# Reading the interface of a minibinder for a MoaD/ThiS family protein

The target is a MoaD/ThiS family protein from Chloroflexota. Its binding site combines helices near both ends of the chain with loops and strand residues in between.

Target sequence: MPSFRIPTPLRPYTGSKAEIAVAGDTVGAALQDLTRQYPDLHKHLYAESGELRSFVNIFLDQENVRFLQGTATAVKESDQLRIVPSMAGGQEIFPRIHANHAKIKIELAEIREIGG

Starting binder, a three-helix design of 87 residues: SEEEYQELLEDLYQDVVSLDELANGGRNGKYPVDEDLLNFIRLVIRSAYNIAKKIKKNKNYDKELLNKLMKRAFKAEKIYEELEAQQ

Folding the sequences together gives this model.
């Protein structure tokens, strides 16, 4: 089954679980299954219009689905989805890199090098 | 453990990046500044401070790195306070 990686601000709404197994063959179906399992997430992910909030982004592995087929993007059983609050809009140049664990390690190392 | 400590740093970094983006996005008009945005920013702020607290429990934590991350968080929180005052 594919999974969602839950960002730390939202983990109070998933029982402190960082990873949630979900059903669905598209990002939209996977999101619907996630919020079915954890209904308290719905208000933090979706606006009153029924659309995802503009500051909520979904990454499939290292790609923002906005640069794919949006919620219609296909999902495979081995895929990991990440919810990333921020990085909305078409201004991101390398959005997949920020969702990547290795990129986070590189950026932390760069902060150490820059100094105060 | 070292793995747990490294995870805390990565989680904090992600919260700080998110906080910075959300606050600046509200300020520069990328996001509508409404109660939903402000509530979400507050969740991120609370998360970041809780993680910082856990990091400080490790006797050998990198004080300079934590200070740099929290300076960024504080700067973004000040932007958030400006947005909240305009609500």
């Amino acid at each position: 089954m594919p999974s969602f990686r839950i960002p730390t601000p939202l983990r109070p709404y998933t029982g402190s679980k960082a990873e949630i197994a979900v059903a669905g063959d598209t990002v939209g179906a996977a999101l619907q299954d996630l919020t079915r399992q954890y209904p308290d997430l719905h208000k933090h992910l979706y606006a009153e219009s029924g659309e995802l909030r503009s500051f909520v982004n979904i990454f499939l592995d290292q790609e923002n689905v906005r640069f794919l087929q949006g919620t219609a993007t296909a999902v495979k059983e081995s895929d990991q989805l990440r919810i990333v609050p921020s990085m909305a809009g078409g201004q991101e140049i390398f959005p997949r890199i920020h969702a990547n664990h290795a990129k986070i390690k590189i950026e932390l190392a760069e902060i150490r090098e820059i100094g105060g | 453990s070292e793995e747990e400590y490294q995870e805390l740093l990565e989680d904090l970094y992600q919260d700080v990046v998110s906080l910075d983006e959300l606050a600046n996005g509200g300020r520069n008009g990328k996001y509508p500044v409404d109660e939903d945005l402000l509530n979400f920013i507050r969740l991120v702020i609370r998360s970041a401070y809780n993680i910082a607290k856990k990091i400080k429990k490790n006797k050998n934590y990198d004080k300079e790195l934590l200070n740099k991350l929290m300076k960024r968080a504080f700067k973004a929180e000040k932007i958030y306070e400006e947005l909240e005052a305009q609500q």

All structures and binding changes here are computed predictions rather than laboratory measurements. Every edit is made to the binder, and each design is compared with the parent sequence, the best one so far.

## Design 1: L22P

Binder L22, in helix 1, rests against target F55 and S86. Should L22P go into affinity maturation?

No; it is predicted to undermine binding severely. No reliable complex emerges, probably because proline lacks a backbone amide hydrogen and disrupts the helix.

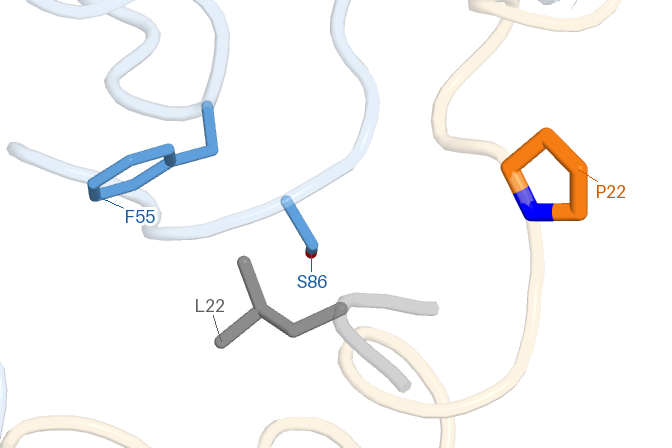
L22P laid onto the parent's pose, with the old side chain gray, the new one orange, and target F55 and S86 blue. Throughout, dashed lines are the polar contacts of just the one model drawn; the discussion ignores those that don't recur across predictions.

## Design 2: L9W+N58M

Binder L9, in helix 1, grazes target L108, while loop residue N58 has no stable contact. What is the binding outcome of L9W+N58M?

A predicted improvement, and this becomes the parent sequence. The binder repositions, W9 brushes target I97, M58 stays unengaged, and binder E10 loses its hydrogen bond to target H101. These contacts do not explain the gain, and neither edit can be credited alone.

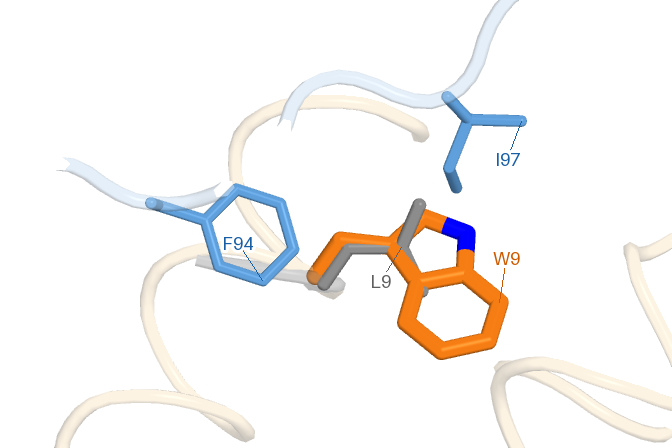
L9W near target F94 and I97, with the old binder laid onto the new pose.

## Design 3: L43F

Binder L43, in helix 2, lies against target Y13. Can you explain what L43F does to binding?

It greatly impairs predicted binding. F43 keeps that contact and reaches target H44, but binder D15 separates from target P9. The rigid ring may be too bulky here.

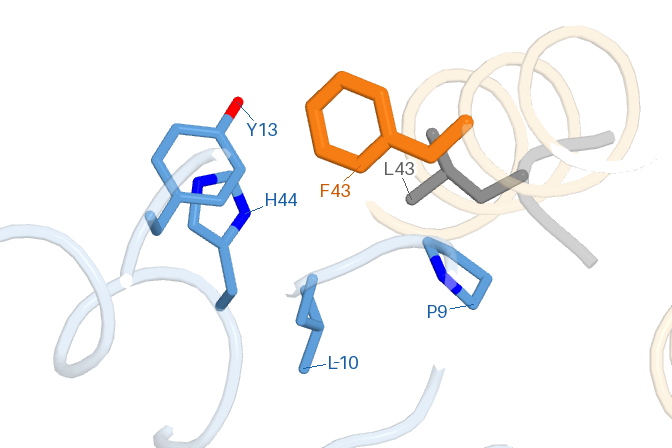
L43F among target P9, L10, Y13 and H44.

## Design 4: D11E

Binder D11, in helix 1, touches target T8 and forms salt bridges with target R5 and R11. Should D11E be carried forward?

It is optional; modelled binding seems unaffected, and the parent sequence stays. E11 keeps the same partners, suggesting that the flexible arginines accommodate either acid.

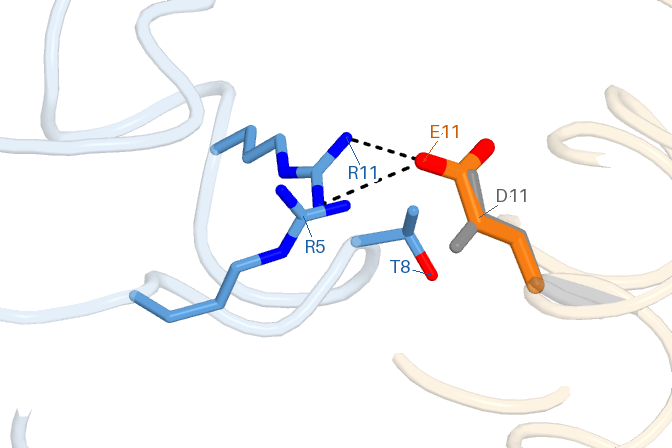
D11E with target R5, T8 and R11, overlaid in the new pose.

## Design 5: Y49W

Binder Y49, in helix 2, has no lasting contact with the target. What is the binding outcome of Y49W?

A predicted reduction. W49 is also unengaged, though the binder moves, letting its Y13 hydrogen-bond to target E107 and its D62 pair with target K105. The contacts leave the loss unexplained.

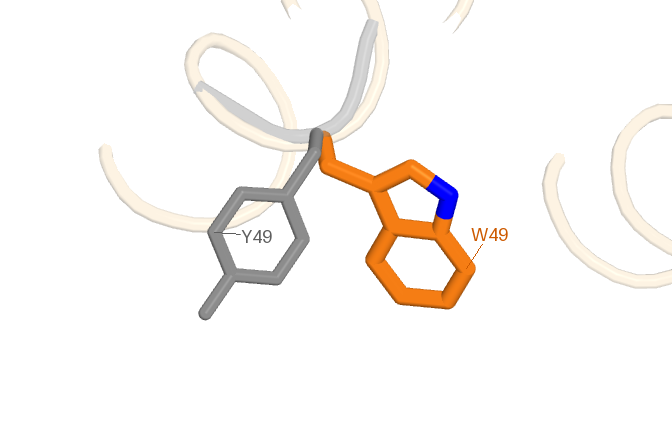
Y49W overlaid in the new pose, with no target residue close enough to draw.

## Design 6: E21V

Binder E21, in helix 1, sits against target loop residue S86. What does E21V do to binding, and why?

It impairs computed binding. V21 touches target S86 and M87, and the shifted helix gains contacts with target A99 and H101. Valine branches right beside the backbone, which may make it an awkward fit against the loop.

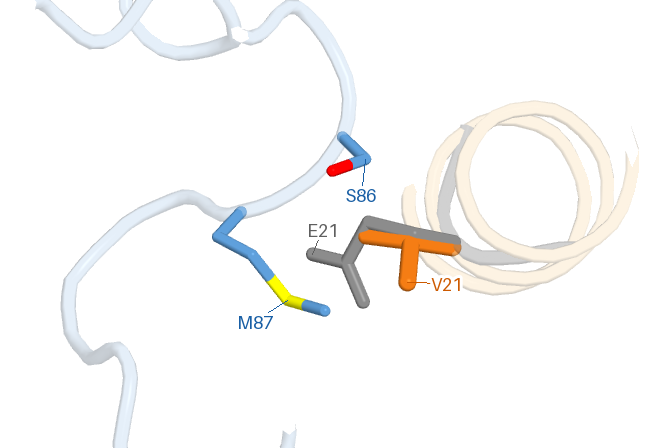
E21V beside target S86 and M87, overlaid in the new pose.

## Design 7: S47R

Binder S47, in helix 2, hydrogen-bonds to target T8 and touches target P9. Should S47R go into affinity maturation?

No; predicted binding falls sharply, and the binder cannot be placed reliably. A long, charged arginine probably cannot fit where the small serine sits.

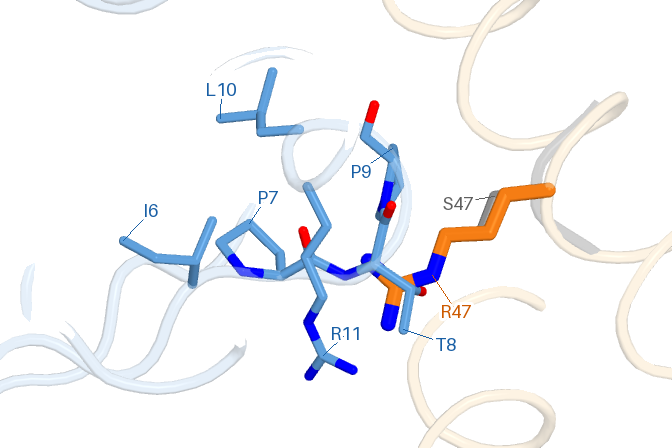
S47R laid onto the parent's pose, near target I6, P7, T8, P9, L10 and R11.

## Design 8: N67I

Binder N67, in helix 3, makes no consistent target contact. What is the binding outcome of N67I?

No meaningful shift is predicted, and the edit is not kept. The binder resettles with its Y13 against target I93, but I67 finds no partner, which likely explains the indifference.

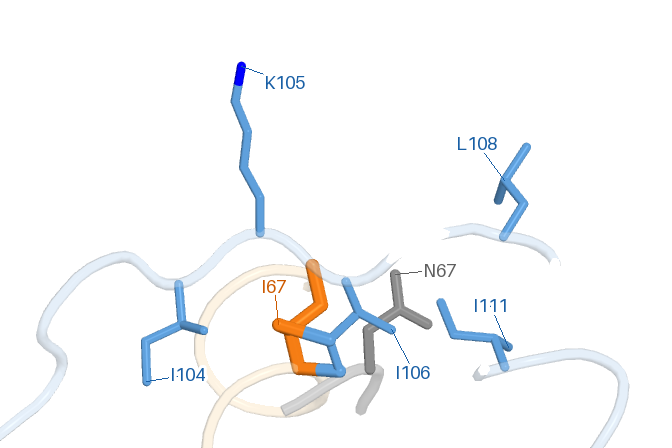
N67I with target I104, K105, I106, L108 and I111.

## Design 9: Y13M

In the parent sequence, binder Y13 of helix 1 leans on target F94. Can you explain what Y13M does to binding?

It leaves predicted binding essentially unchanged, so tyrosine stays. In an altered pose, M13 meets target I97 and I104. One hydrophobic contact seems to substitute for another.

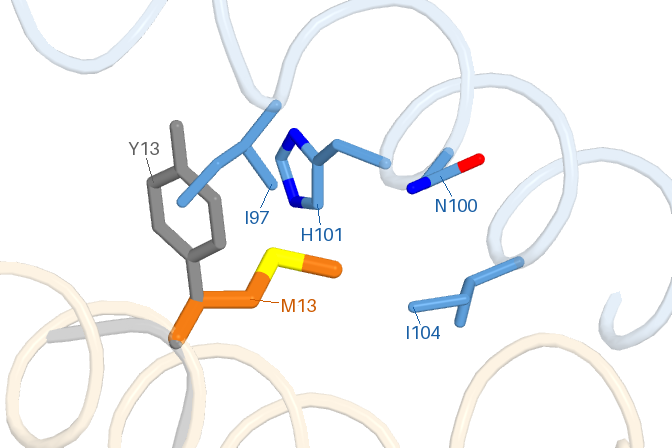
Y13M near target I97, N100, H101 and I104, overlaid in the new pose.

## Design 10: E21W

Binder E21 still touches target S86. Should E21W be carried forward?

It is optional; computed binding seems unaffected, and the parent sequence stays. The binder shifts and W21 lies against target M87. Unlike valine, tryptophan is unbranched at its first side-chain carbon, so it may swing its bulk aside.

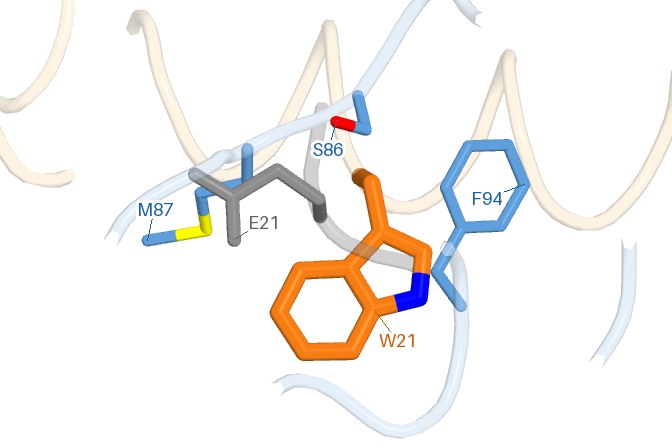
E21W with target S86, M87 and F94.

## Design 11: S18Q

Binder S18, in helix 1, nestles against target P85. What is the binding outcome of S18Q?

A reduction in modelled binding. Q18 hydrogen-bonds to the backbone of target P85, but binder D11 loses its salt bridge to target R11, and binder D15 loses target T8 and P9. The longer side chain may lever helix 1 off that patch.

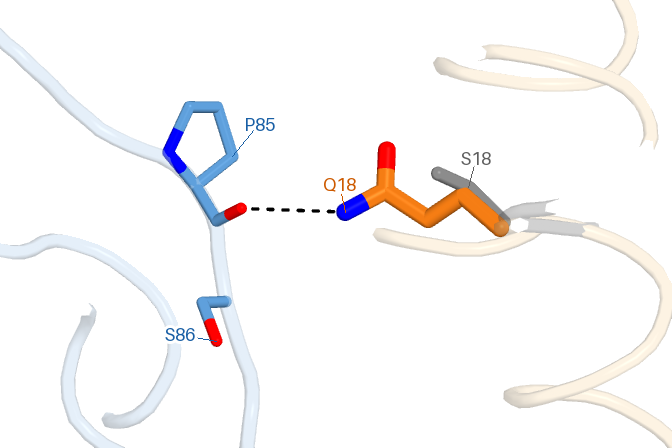
S18Q beside target P85 and S86, overlaid in the new pose.

## Design 12: S47D

Binder S47 lies against target P9 and hydrogen-bonds to target T8. What does S47D do to binding, and why?

It severely impairs predicted binding. D47 retains these partners, yet the pose changes: binder D15 loses target T8 and P9, and binder D11 loses target R11. The added acid may repel these nearby acids. Together with S47R, this suggests a need for a small, neutral residue.

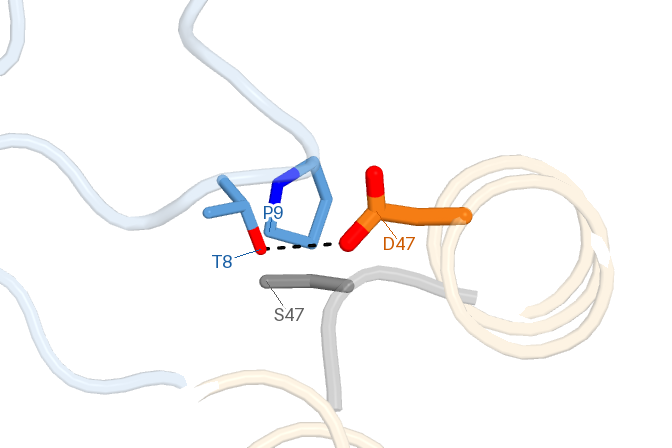
S47D with target T8 and P9.

## Design 13: D15E+F74Y

Binder D15, in helix 1, hydrogen-bonds to target T8 and touches target P9; binder F74, in helix 3, has no stable contact. Should D15E+F74Y go into affinity maturation?

No; the pair is predicted to undermine binding badly, and no dependable pose results. Glutamate's extra length may spoil the fit at target T8, though the edits are not tested separately.

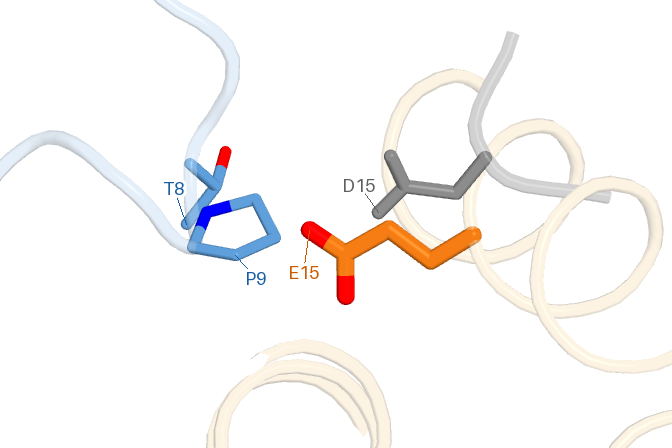
D15E with target T8 and P9.

## Design 14: E21G

Binder E21 contacts S86 in the target's loop. What is the binding outcome of E21G?

A predicted improvement, giving a new parent sequence. G21 only skims target S86, M87 and A88. As the binder resettles, its Y31 reaches target S86 and its F40 reaches target H44, while its L43 leaves target Y13. Removing the side chain may let the loop approach in a way that valine hinders and tryptophan does not improve.

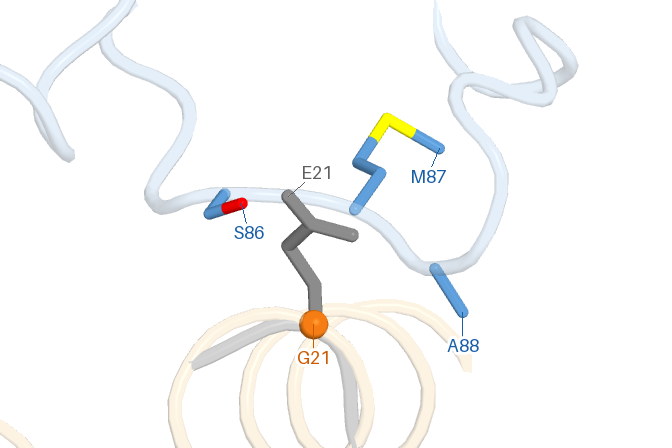
E21G beside target S86, M87 and A88, overlaid in the new pose.

## Design 15: D15L+R27L

In binder helix 1, D15 hydrogen-bonds to target T8 and touches target P9, while R27 grazes target G115. Can you explain what D15L+R27L does to binding?

It impairs modelled binding. L15 still touches target P9 but cannot make the hydrogen bond, L27 is unengaged, and binder D11 loses its salt bridges to target R5 and R11. Disruption of this polar patch is a plausible cause, although R27L may contribute.

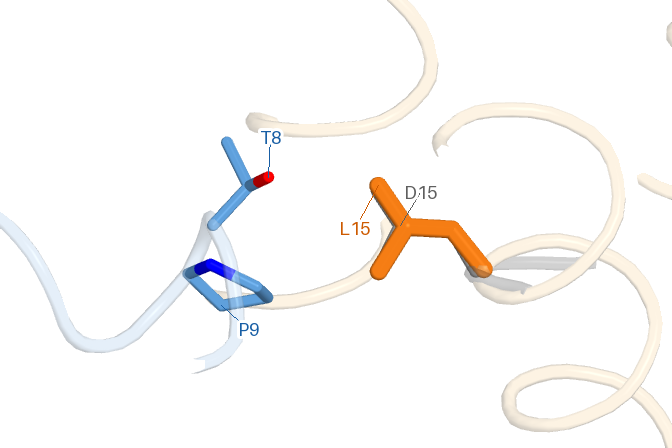
D15L with target T8 and P9.

## Design 16: D36G

Binder D36, in helix 2, lies against target R53 in a salt bridge. Should D36G be carried forward?

Yes; it is predicted to boost binding and joins the parent sequence. G36 only brushes target R53 and F55. In the shifted pose, binder V17 and target A88 form a backbone hydrogen bond and binder E10 regains target H101, although binder D11 loses target R5 and binder S18 loses target P85. Giving up the salt bridge may free the binder to seat better overall.

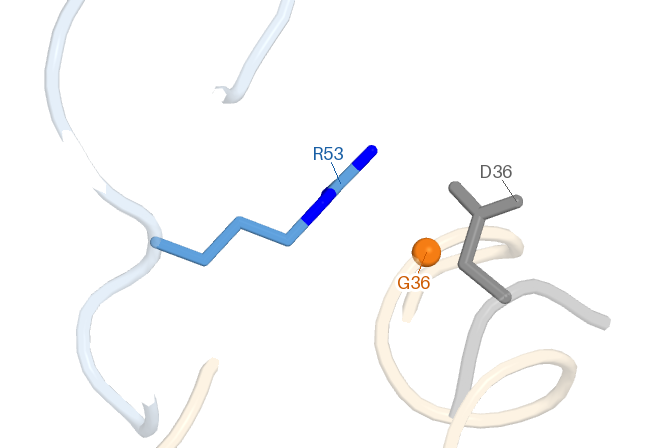
D36G beside target R53.

## Design 17: L22V

Binder L22 rests against target F55 and S86. What is the binding outcome of L22V?

A predicted reduction. V22 keeps target F55 but loses S86, and the binder moves, breaking the hydrogen bonds from its E10 to target H101 and its S18 to target S86. Leucine probably offers reach and helix stability that valine and proline lack.

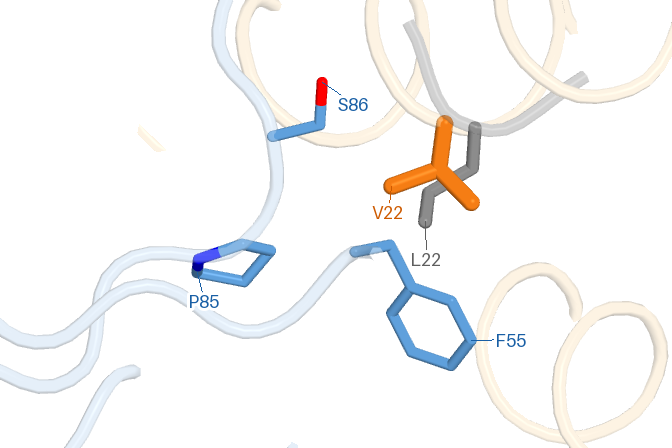
L22V with target F55, P85 and S86.

## What this target wants from a binder

The best design is design 16, which carries L9W+E21G+D36G+N58M and is predicted to bind far better than the start.

Final sequence: SEEEYQELWEDLYQDVVSLDGLANGGRNGKYPVDEGLLNFIRLVIRSAYNIAKKIKKMKNYDKELLNKLMKRAFKAEKIYEELEAQQ

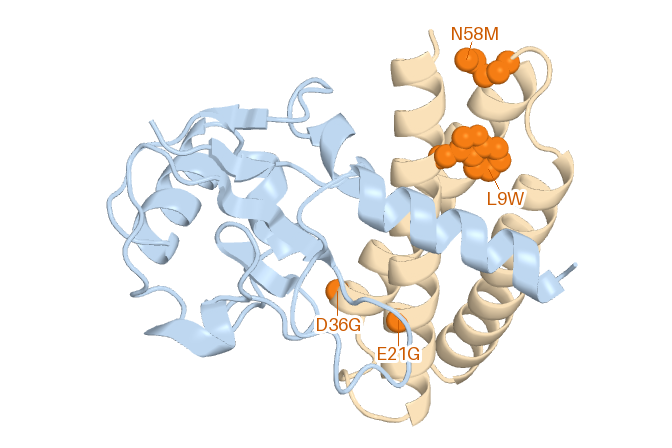
The final complex, with the target pale blue, the binder pale orange, and side chains that differ from the start as orange spheres.

The predictions favor a hydrophobic center, with binder L22, Y31, L37 and F40 around target F55, and binder L43 against target Y13 and H44. Leucine is preferred to the alternatives tried at positions 22 and 43.

Around target T8, P9 and R11, they favor precise polar contacts from the binder: either acid at 11, serine at 47 and probably aspartate at 15. Along the target's S86 to A88 loop, they favor small binder residues, serine at 18 and glycine at 21. Glycine is also preferred at 36, facing target R53. Binder position 13 accepts tyrosine or methionine against the target's C-terminal region.

The predictions argue against proline at binder position 22, valine at 21 or 22, added bulk at 18 or 43, charge at 47, and tryptophan at 49.